# Recognizing a strand edge and a nonpolar patch on a STAS-like domain

An exposed β-strand offers backbone hydrogen bonds, while a nonpolar patch rewards side chains that fit its shape and exclude water. The target, a STAS-like domain-containing protein from Veillonella, presented both side by side, posing the problem of satisfying them together with a 77-residue minibinder.

Target sequence: MPLKQWRNEETVILDFSHAITATHSFLTALLADPIKILGLKSYKQIKIIGANETIRTIIDFVFDTYTN

Starting binder: MKKEITVKIFPDEENGGSLGVEVSLSENVSLDDAINALEILAASLRAVDDEDEKRAAKQLRAFIELLRRLRARAEAQ

The predicted pose of the binder on its target:
């Protein structure tokens, strides 16, 4: 039985608590397709925890880019 | 409780800057759930050209392949 991918309440947690740095290209590659598929639900179904200010800033930019 | 798939991203120490990943699944996540969500998450990673980040991309894809193999074994029984 196929499951509805991310249209249900499944949550993907991206845990950056031990990450010091990540490039914009990596974060874009990780997030762009999930954000495009989920649309506005991505704010609830993709959760970022533990990101430092540098990584958080890039992630916020990626979300803004692909949800607007 | 919600189904949660956690992808931990961490440095591969300081000697290369490469990123590593570790995936964990909450107890109520099936193999199908995990494969489907992680394939969507990993879809763009095939195009990652940065050598320092290719390791994390490979580890995530390897984990997805492991899940596919486990699913295939379960279905063959």
């Amino acid at each position: 039985m196929p499951l509805k991918q991310w249209r249900n309440e499944e949550t993907v947690i991206l845990d950056f608590s031990h990450a010091i740095t990540a490039t914009h290209s990596f974060l874009t590659a990780l997030l762009a397709d999930p954000i495009k598929i989920l649309g506005l639900k991505s704010y609830k179904q993709i959760k970022i925890i533990g990101a430092n200010e540098t990584i958080r800033t890039i992630i916020d930019f990626v979300f803004d880019t692909y949800t607007n | 409780m919600k189904k949660e798939i956690t992808v931990k991203i961490f440095p591969d120490e300081e000697n290369g800057g490469s990123l590593g990943v570790e995936v964990s699944l909450s107890e109520n996540v099936s193999l199908d759930d995990a494969i489907n969500a992680l394939e969507i998450l990993a879809a763009s990673l095939r195009a990652v050209d940065d050598e320092d980040e290719k390791r994390a991309a490979k580890q995530l894809r390897a984990f997805i392949e492991l899940l596919r193999r486990l699913r295939a074994r379960a279905e063959a029984q």

All structures and outcomes came from computational prediction and may differ from real binding.

Initially, the binder's first strand paired with the target from Thr11 to Asp15, and its first helix covered target Trp6, Phe26, Leu30 and Pro34. Each mutant was compared with the parent, the best design up to that point. Substituted residues always belong to the binder.

## 1. F10Y, L19F and S30T

Phe10 lay against target His18, Leu19 met target Phe26, and Ser30 had no lasting partner. With these substitutions, the binder was predicted to bind less tightly. Tyr10 only grazed the histidine, Phe19 shifted to target Thr21, and Thr30 remained unengaged. Poorer contact with the two target rings may explain the decline.

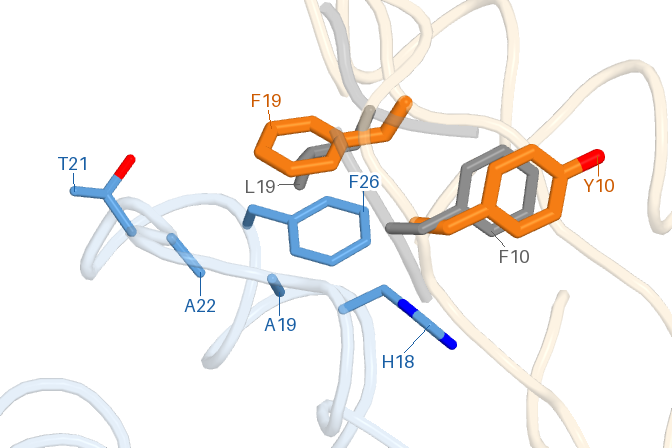
L19F and F10Y near target His18, Thr21 and Phe26, with old side chains gray, new ones orange and target residues blue. These views use one predicted model apiece and draw its polar contacts as dashes; a bond that most other predictions lack is treated as absent in the text.

## 2. E4D and L45Y

Glu4 rested on target Ile13, and Leu45 on target Phe26, Ala29 and Leu30. Once these substitutions were introduced, the modelled interaction weakened sharply. No reliable binding arrangement emerged. A bulky, polar-tipped tyrosine may have suited the nonpolar patch poorly, although shortening Glu4 could also have mattered.

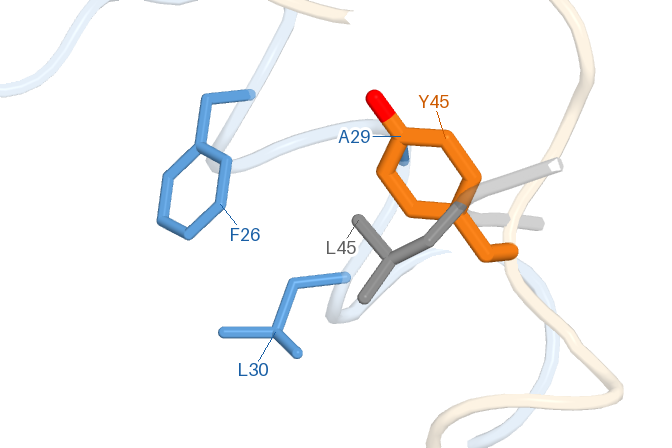
L45Y beside target Phe26, Ala29 and Leu30.

## 3. P11R, D32G and V48Q

Pro11 contacted target His18, Val48 brushed target Ala29, and Asp32 had no regular partner. There was reason to expect that these substitutions made binding much weaker. The mutant could not be placed confidently, leaving no contacts to interpret. Glycine might have loosened the binder's helix, but the cause remained unresolved.

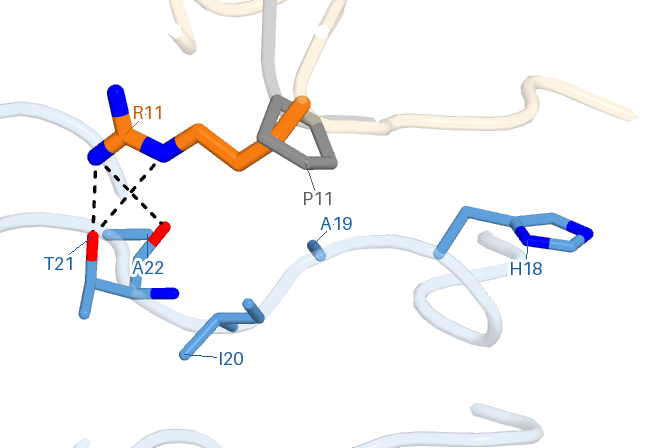
P11R beside target His18, Ala19 and Thr21.

## 4. K2G and I5M

Lys2 sat near the like-charged target Lys47, while Ile5 paired with the backbone of target Thr11 and Ile13 and touched Val12. Binding was evaluated for this pair, which hurt the predicted affinity. Gly2 made no lasting contact, and Met5 kept the pairing while reaching target Glu10. Losing a β-branched residue, which favors strand geometry, perhaps outweighed any relief from repulsion.

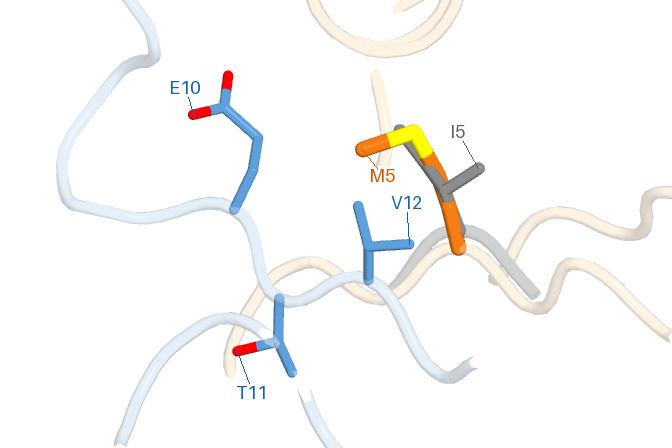
I5M beside target Glu10, Thr11 and Val12.

## 5. V7R and S44Y

Val7 paired with target Ile13 and Asp15 and rested on Leu14. Ser44 touched target Ala29 and hydrogen-bonded to target Asp33. With these substitutions, the binder was expected to bind far less tightly. Its position on the target became uncertain. Either a charge beside the leucine or a large ring in place of serine could have disrupted the fit.

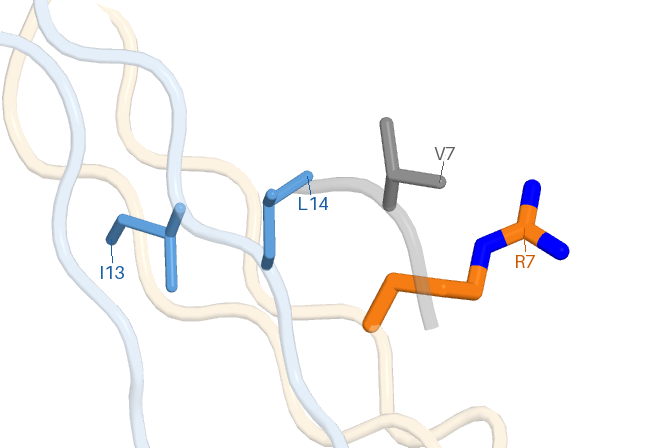
V7R beside target Ile13 and Leu14, with the mutant laid onto the parent's pose.

## 6. I9M and E53L

Ile9 paired with target Asp15 and touched Phe16, while Glu53 hydrogen-bonded to target Thr23 and lay against Phe26. Once both were replaced, the computed interaction weakened greatly. No dependable complex was obtained. Leucine could not supply glutamate's side-chain hydrogen bonds, and methionine lacked isoleucine's branching, so either might have contributed.

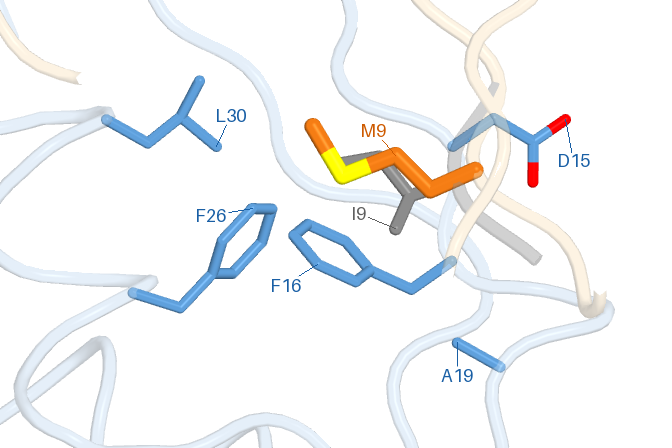
I9M beside target Asp15, Phe16, Phe26 and Leu30.

## 7. L41F and S44G

Leu41 contacted target Trp6, Leu30 and Pro34, and Ser44 met target Ala29 and Asp33. There was reason to expect that these substitutions made binding stronger, and the mutant became the parent. Phe41 kept leucine's partners and also reached target Val12, Leu14 and Ile46. Gly44 gave up serine's hydrogen bond, while binder Asp33 gained one to target Asn8. The ring probably filled the hydrophobic pocket more completely, though glycine may have helped by making room.

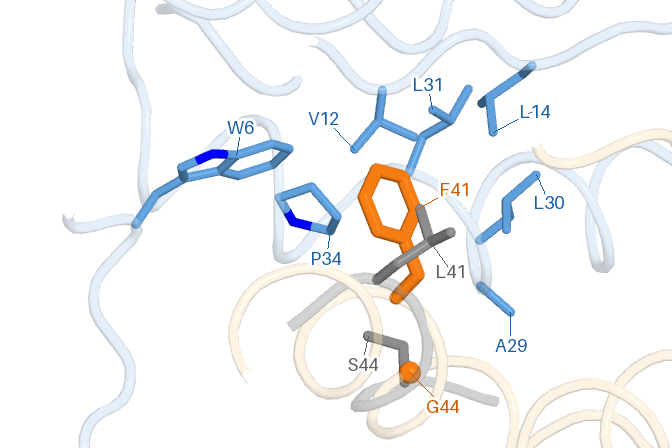
L41F and S44G beside target Trp6, Val12, Leu14, Ala29, Leu30 and Pro34.

## 8. K8N and L45W

Lys8 lay across target Asp15 and His18, and Leu45 covered target Phe26, Ala29 and Leu30. Binding was evaluated for these substitutions, which hurt it in the prediction. Asn8 scarcely reached the aspartate. Trp45 found no new partners, and binder Ala56 lost touch with target Phe26, suggesting that the indole may have crowded the interface.

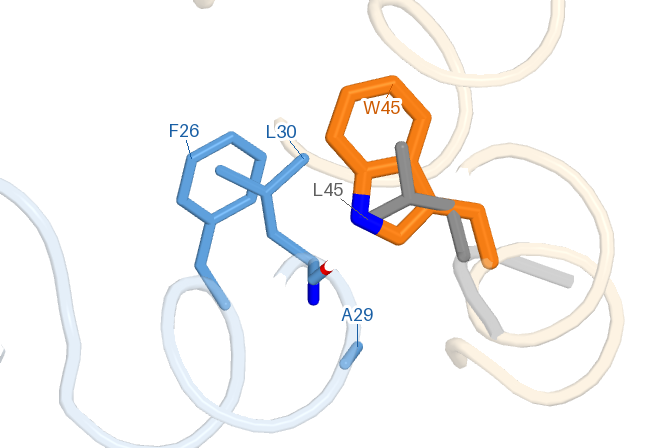
L45W beside target Phe26, Ala29 and Leu30.

## 9. M1P and P11K

Met1 had no consistent partner, and Pro11 now only skimmed target His18 and Ala19. With these substitutions, the binder was predicted to bind much more tightly, and both were carried forward. Pro1 stayed unengaged, but Lys11 formed a backbone hydrogen bond with target His18, against which binder Phe10 also settled.

Proline lacks a backbone NH, so its removal plausibly extended the strand pairing. Arginine should have offered the same NH in mutant 3, where its side chain or the accompanying substitutions may have interfered.

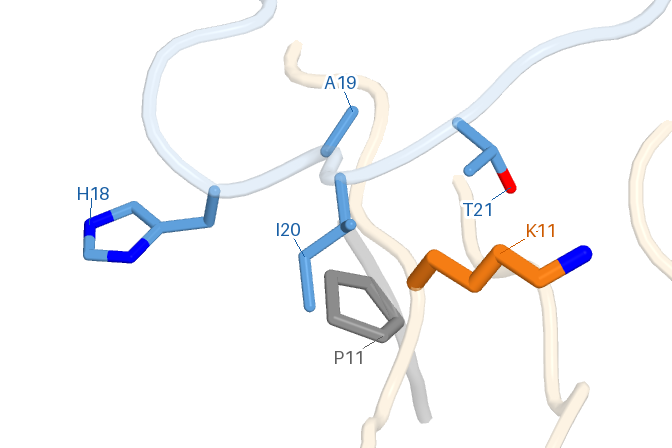
P11K beside target His18, Ala19, Ile20 and Thr21.

## 10. E4K and F41M

Glu4 rested on target Ile13, and Phe41 occupied the pocket lined by target Trp6, Leu14 and their neighbors. Once these substitutions were introduced, the predicted interaction weakened. Lys4 preserved its contact, whereas Met41 retained only target Val12 and Leu30. A flexible chain seemed a poor substitute for the broad ring, although the charge reversal was not tested separately.

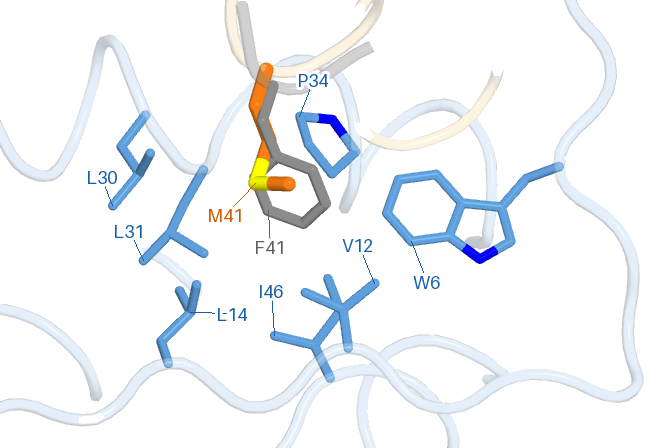
F41M among target Trp6, Val12, Leu14, Leu30 and Pro34.

## 11. A37I, E53D and A57L

Ala37 touched target Trp6, Glu53 engaged target Thr23 and Phe26, and Ala57 had no steady partner. There was reason to expect that these substitutions made binding neither appreciably stronger nor weaker, so the parent was kept. Ile37 added contact with target Glu10, the shorter Asp53 lost the threonine hydrogen bond, and Leu57 remained unengaged. Gains and losses may have cancelled.

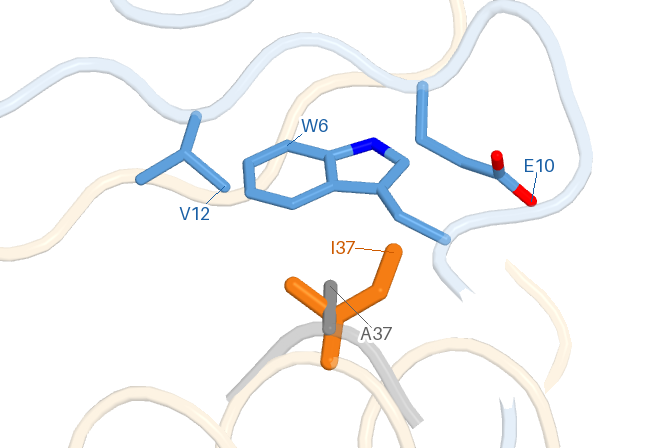
A37I beside target Trp6, Glu10 and Val12.

## 12. K8T, A37I and D50R

Lys8 touched target Asp15, Ala37 touched target Trp6, and Asp50 had no lasting partner. Binding was evaluated for these substitutions, which improved the predicted affinity and gave a new parent. Thr8 kept its contact, Ile37 again reached target Glu10, and Arg50 lay against target Thr23. Binder Lys11 also gained a hydrogen bond to target Thr21. Added contact at both ends of the site probably helped, but no single substitution could be credited.

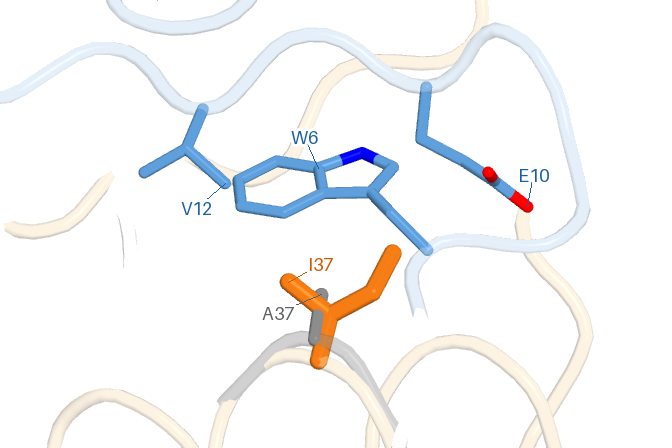
A37I near target Trp6, Glu10 and Val12.

## 13. I5W and D33L

Ile5 paired with target Thr11 and Ile13. Binder Asp33 hydrogen-bonded to target Asn8, close to the like-charged Glu10. With these substitutions, the binder was modelled as binding far less tightly. Trp5 kept the pairing and hydrogen-bonded to target Glu10, while Leu33 spread across target Pro2, Gln5, Trp6 and Glu10. Binder Arg50 and Glu53 no longer lay against target Thr23, so added bulk at one end may have displaced the other.

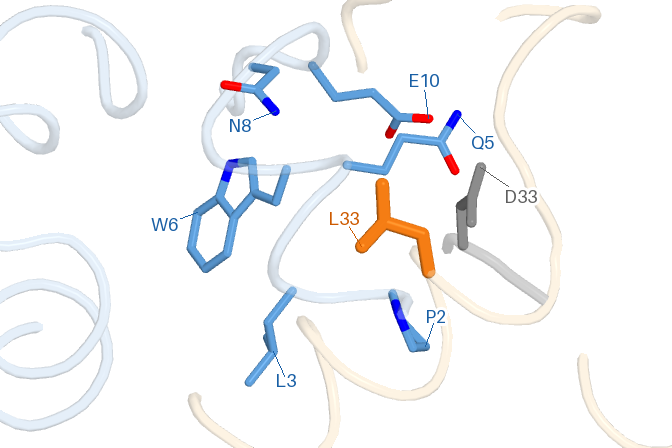
D33L beside target Pro2, Gln5, Trp6, Asn8 and Glu10.

## 14. D33H and R50K

Binder Asp33 met target Asn8 and Glu10, and Arg50 touched target Thr23. Once these substitutions were introduced, the predicted interaction persisted essentially unaltered, and the parent stayed. His33 hydrogen-bonded to target Arg7 and Glu10, and Lys50 kept the threonine contact. One set of polar interactions apparently served about as well as another.

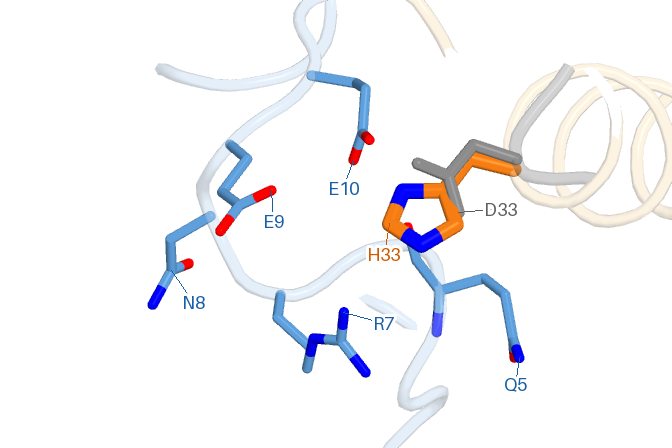
D33H beside target Arg7, Asn8 and Glu10.

## 15. I9Y, F10I and F41L

Ile9 met target Asp15 and Phe16, Phe10 touched target His18, and Phe41 filled its pocket. There was reason to expect that these substitutions made binding much weaker. Tyr9 additionally reached target Leu14, Phe26 and Leu30, and Ile10 kept the histidine contact, but Leu41 held only target Leu30. An underfilled pocket was a likely cause, possibly compounded by a hydroxyl in nonpolar surroundings.

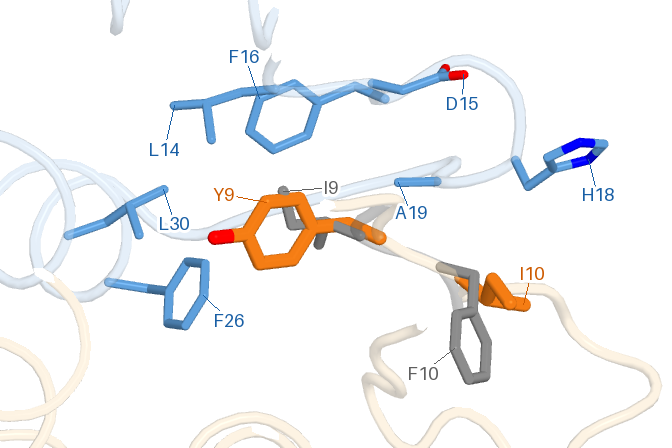
I9Y and F10I beside target Leu14, Phe16, His18, Phe26 and Leu30.

## 16. I9L, L45Y and E53D

Ile9 met target Asp15 and Phe16, Leu45 covered target Phe26, Ala29 and Leu30, and Glu53 engaged target Thr23 and Phe26. Binding was evaluated for these substitutions, which badly hurt the computed affinity. Leu9 added contact with target Phe26, Tyr45 kept leucine's partners, and Asp53 lost the threonine. Because E53D had appeared in a neutral mutant, suspicion fell more on tyrosine, as in mutant 2, though Leu9 was not excluded.

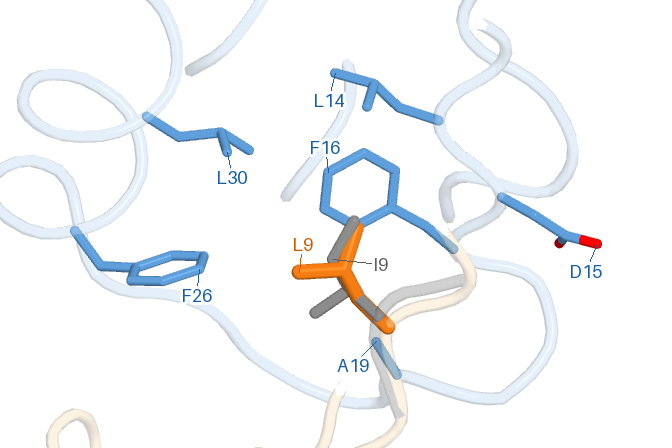
I9L beside target Asp15, Phe16 and Phe26.

## 17. K2R and E4F

Lys2 grazed target Thr11, and Glu4 rested on target Ile13. With these substitutions, the binder was predicted to bind about as tightly, and neither was retained. Arg2 hydrogen-bonded to target Thr11, while Phe4 covered both target residues. These contacts were perhaps too exposed to add much.

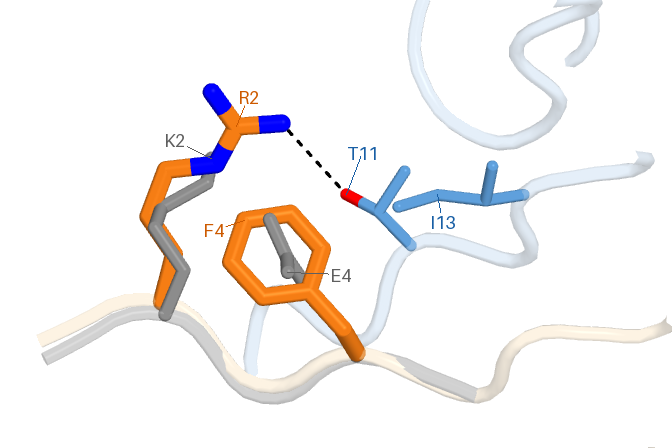
E4F and K2R beside target Thr11 and Ile13.

## 18. T8K and I9F

Thr8 touched target Asp15, and Ile9 paired with that residue and contacted target Phe16. Once these substitutions were introduced, the modelled interaction remained much the same, leaving the parent in place. Lys8 kept its contact, and Phe9 additionally reached target Leu14, Phe26 and Leu30. There seemed to be room for a ring, although reverting position 8 could have masked a benefit.

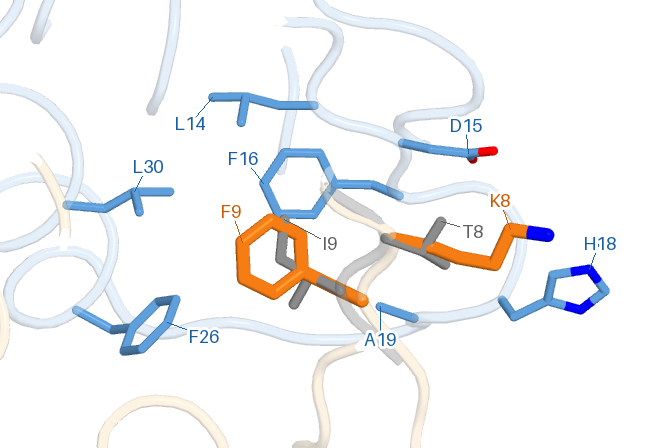
I9F and T8K beside target Leu14, Asp15, Phe16, Phe26 and Leu30.

## 19. L19Y and I37V

Leu19 touched target Phe26, and binder Ile37 met target Trp6 and Glu10. There was reason to expect that these substitutions left binding about as strong, and they were not kept. Val37 preserved its contacts. Tyr19 added target Ala22 and hydrogen-bonded to Thr23, but binder Glu53 lost its own bond to that threonine and Arg50 lost contact with it, suggesting an even exchange.

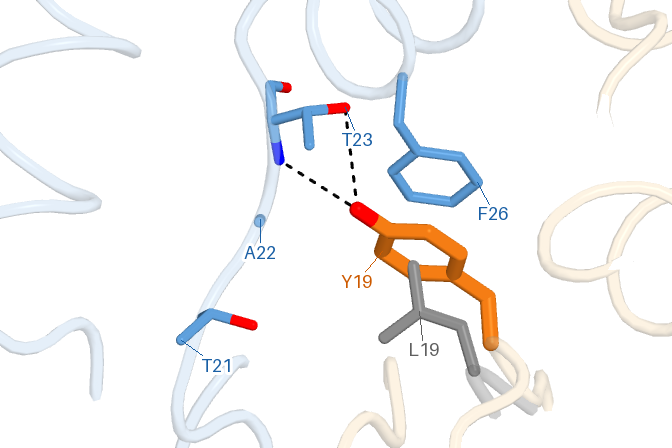
L19Y beside target Thr21, Ala22, Thr23 and Phe26.

## What the predictions favored

The best design was mutant 12, carrying M1P, K8T, P11K, A37I, L41F, S44G and D50R. Its interface was modelled with confidence, and it was predicted to bind far more tightly than the starting binder.

Final binder: PKKEITVTIFKDEENGGSLGVEVSLSENVSLDDAINILEIFAAGLRAVDREDEKRAAKQLRAFIELLRRLRARAEAQ

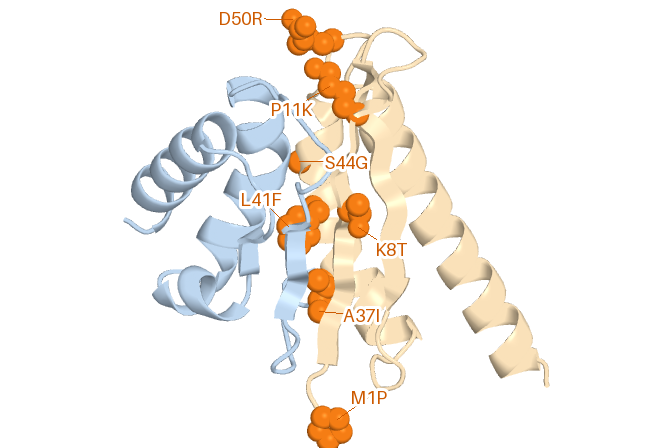
The whole final complex, with the target pale blue, the binder pale orange and side chains differing from the start as orange spheres.

The predictions favored a binder strand paired with the target from Thr11 to His18, with β-branched residues at positions 5 and 7, isoleucine or phenylalanine at 9, phenylalanine at 10, and lysine rather than proline at 11. On the helix, they favored Phe41 in the pocket between target Trp6, Val12, Leu14, Leu30 and Pro34, accompanied by a small residue at 44, a branched aliphatic one at 37, and Leu45 over target Phe26.

The rim was more permissive, accepting aspartate or histidine at binder position 33 and arginine or lysine at 50, with Glu53 supplying a hydrogen bond to target Thr23. Since substitutions were always tested in groups, these preferences remained inferences. The changes to avoid, by prediction, were slimmer side chains at binder position 41, large aromatics at 44 or 45, a charge at 7, and added nonpolar bulk at 5 and 33.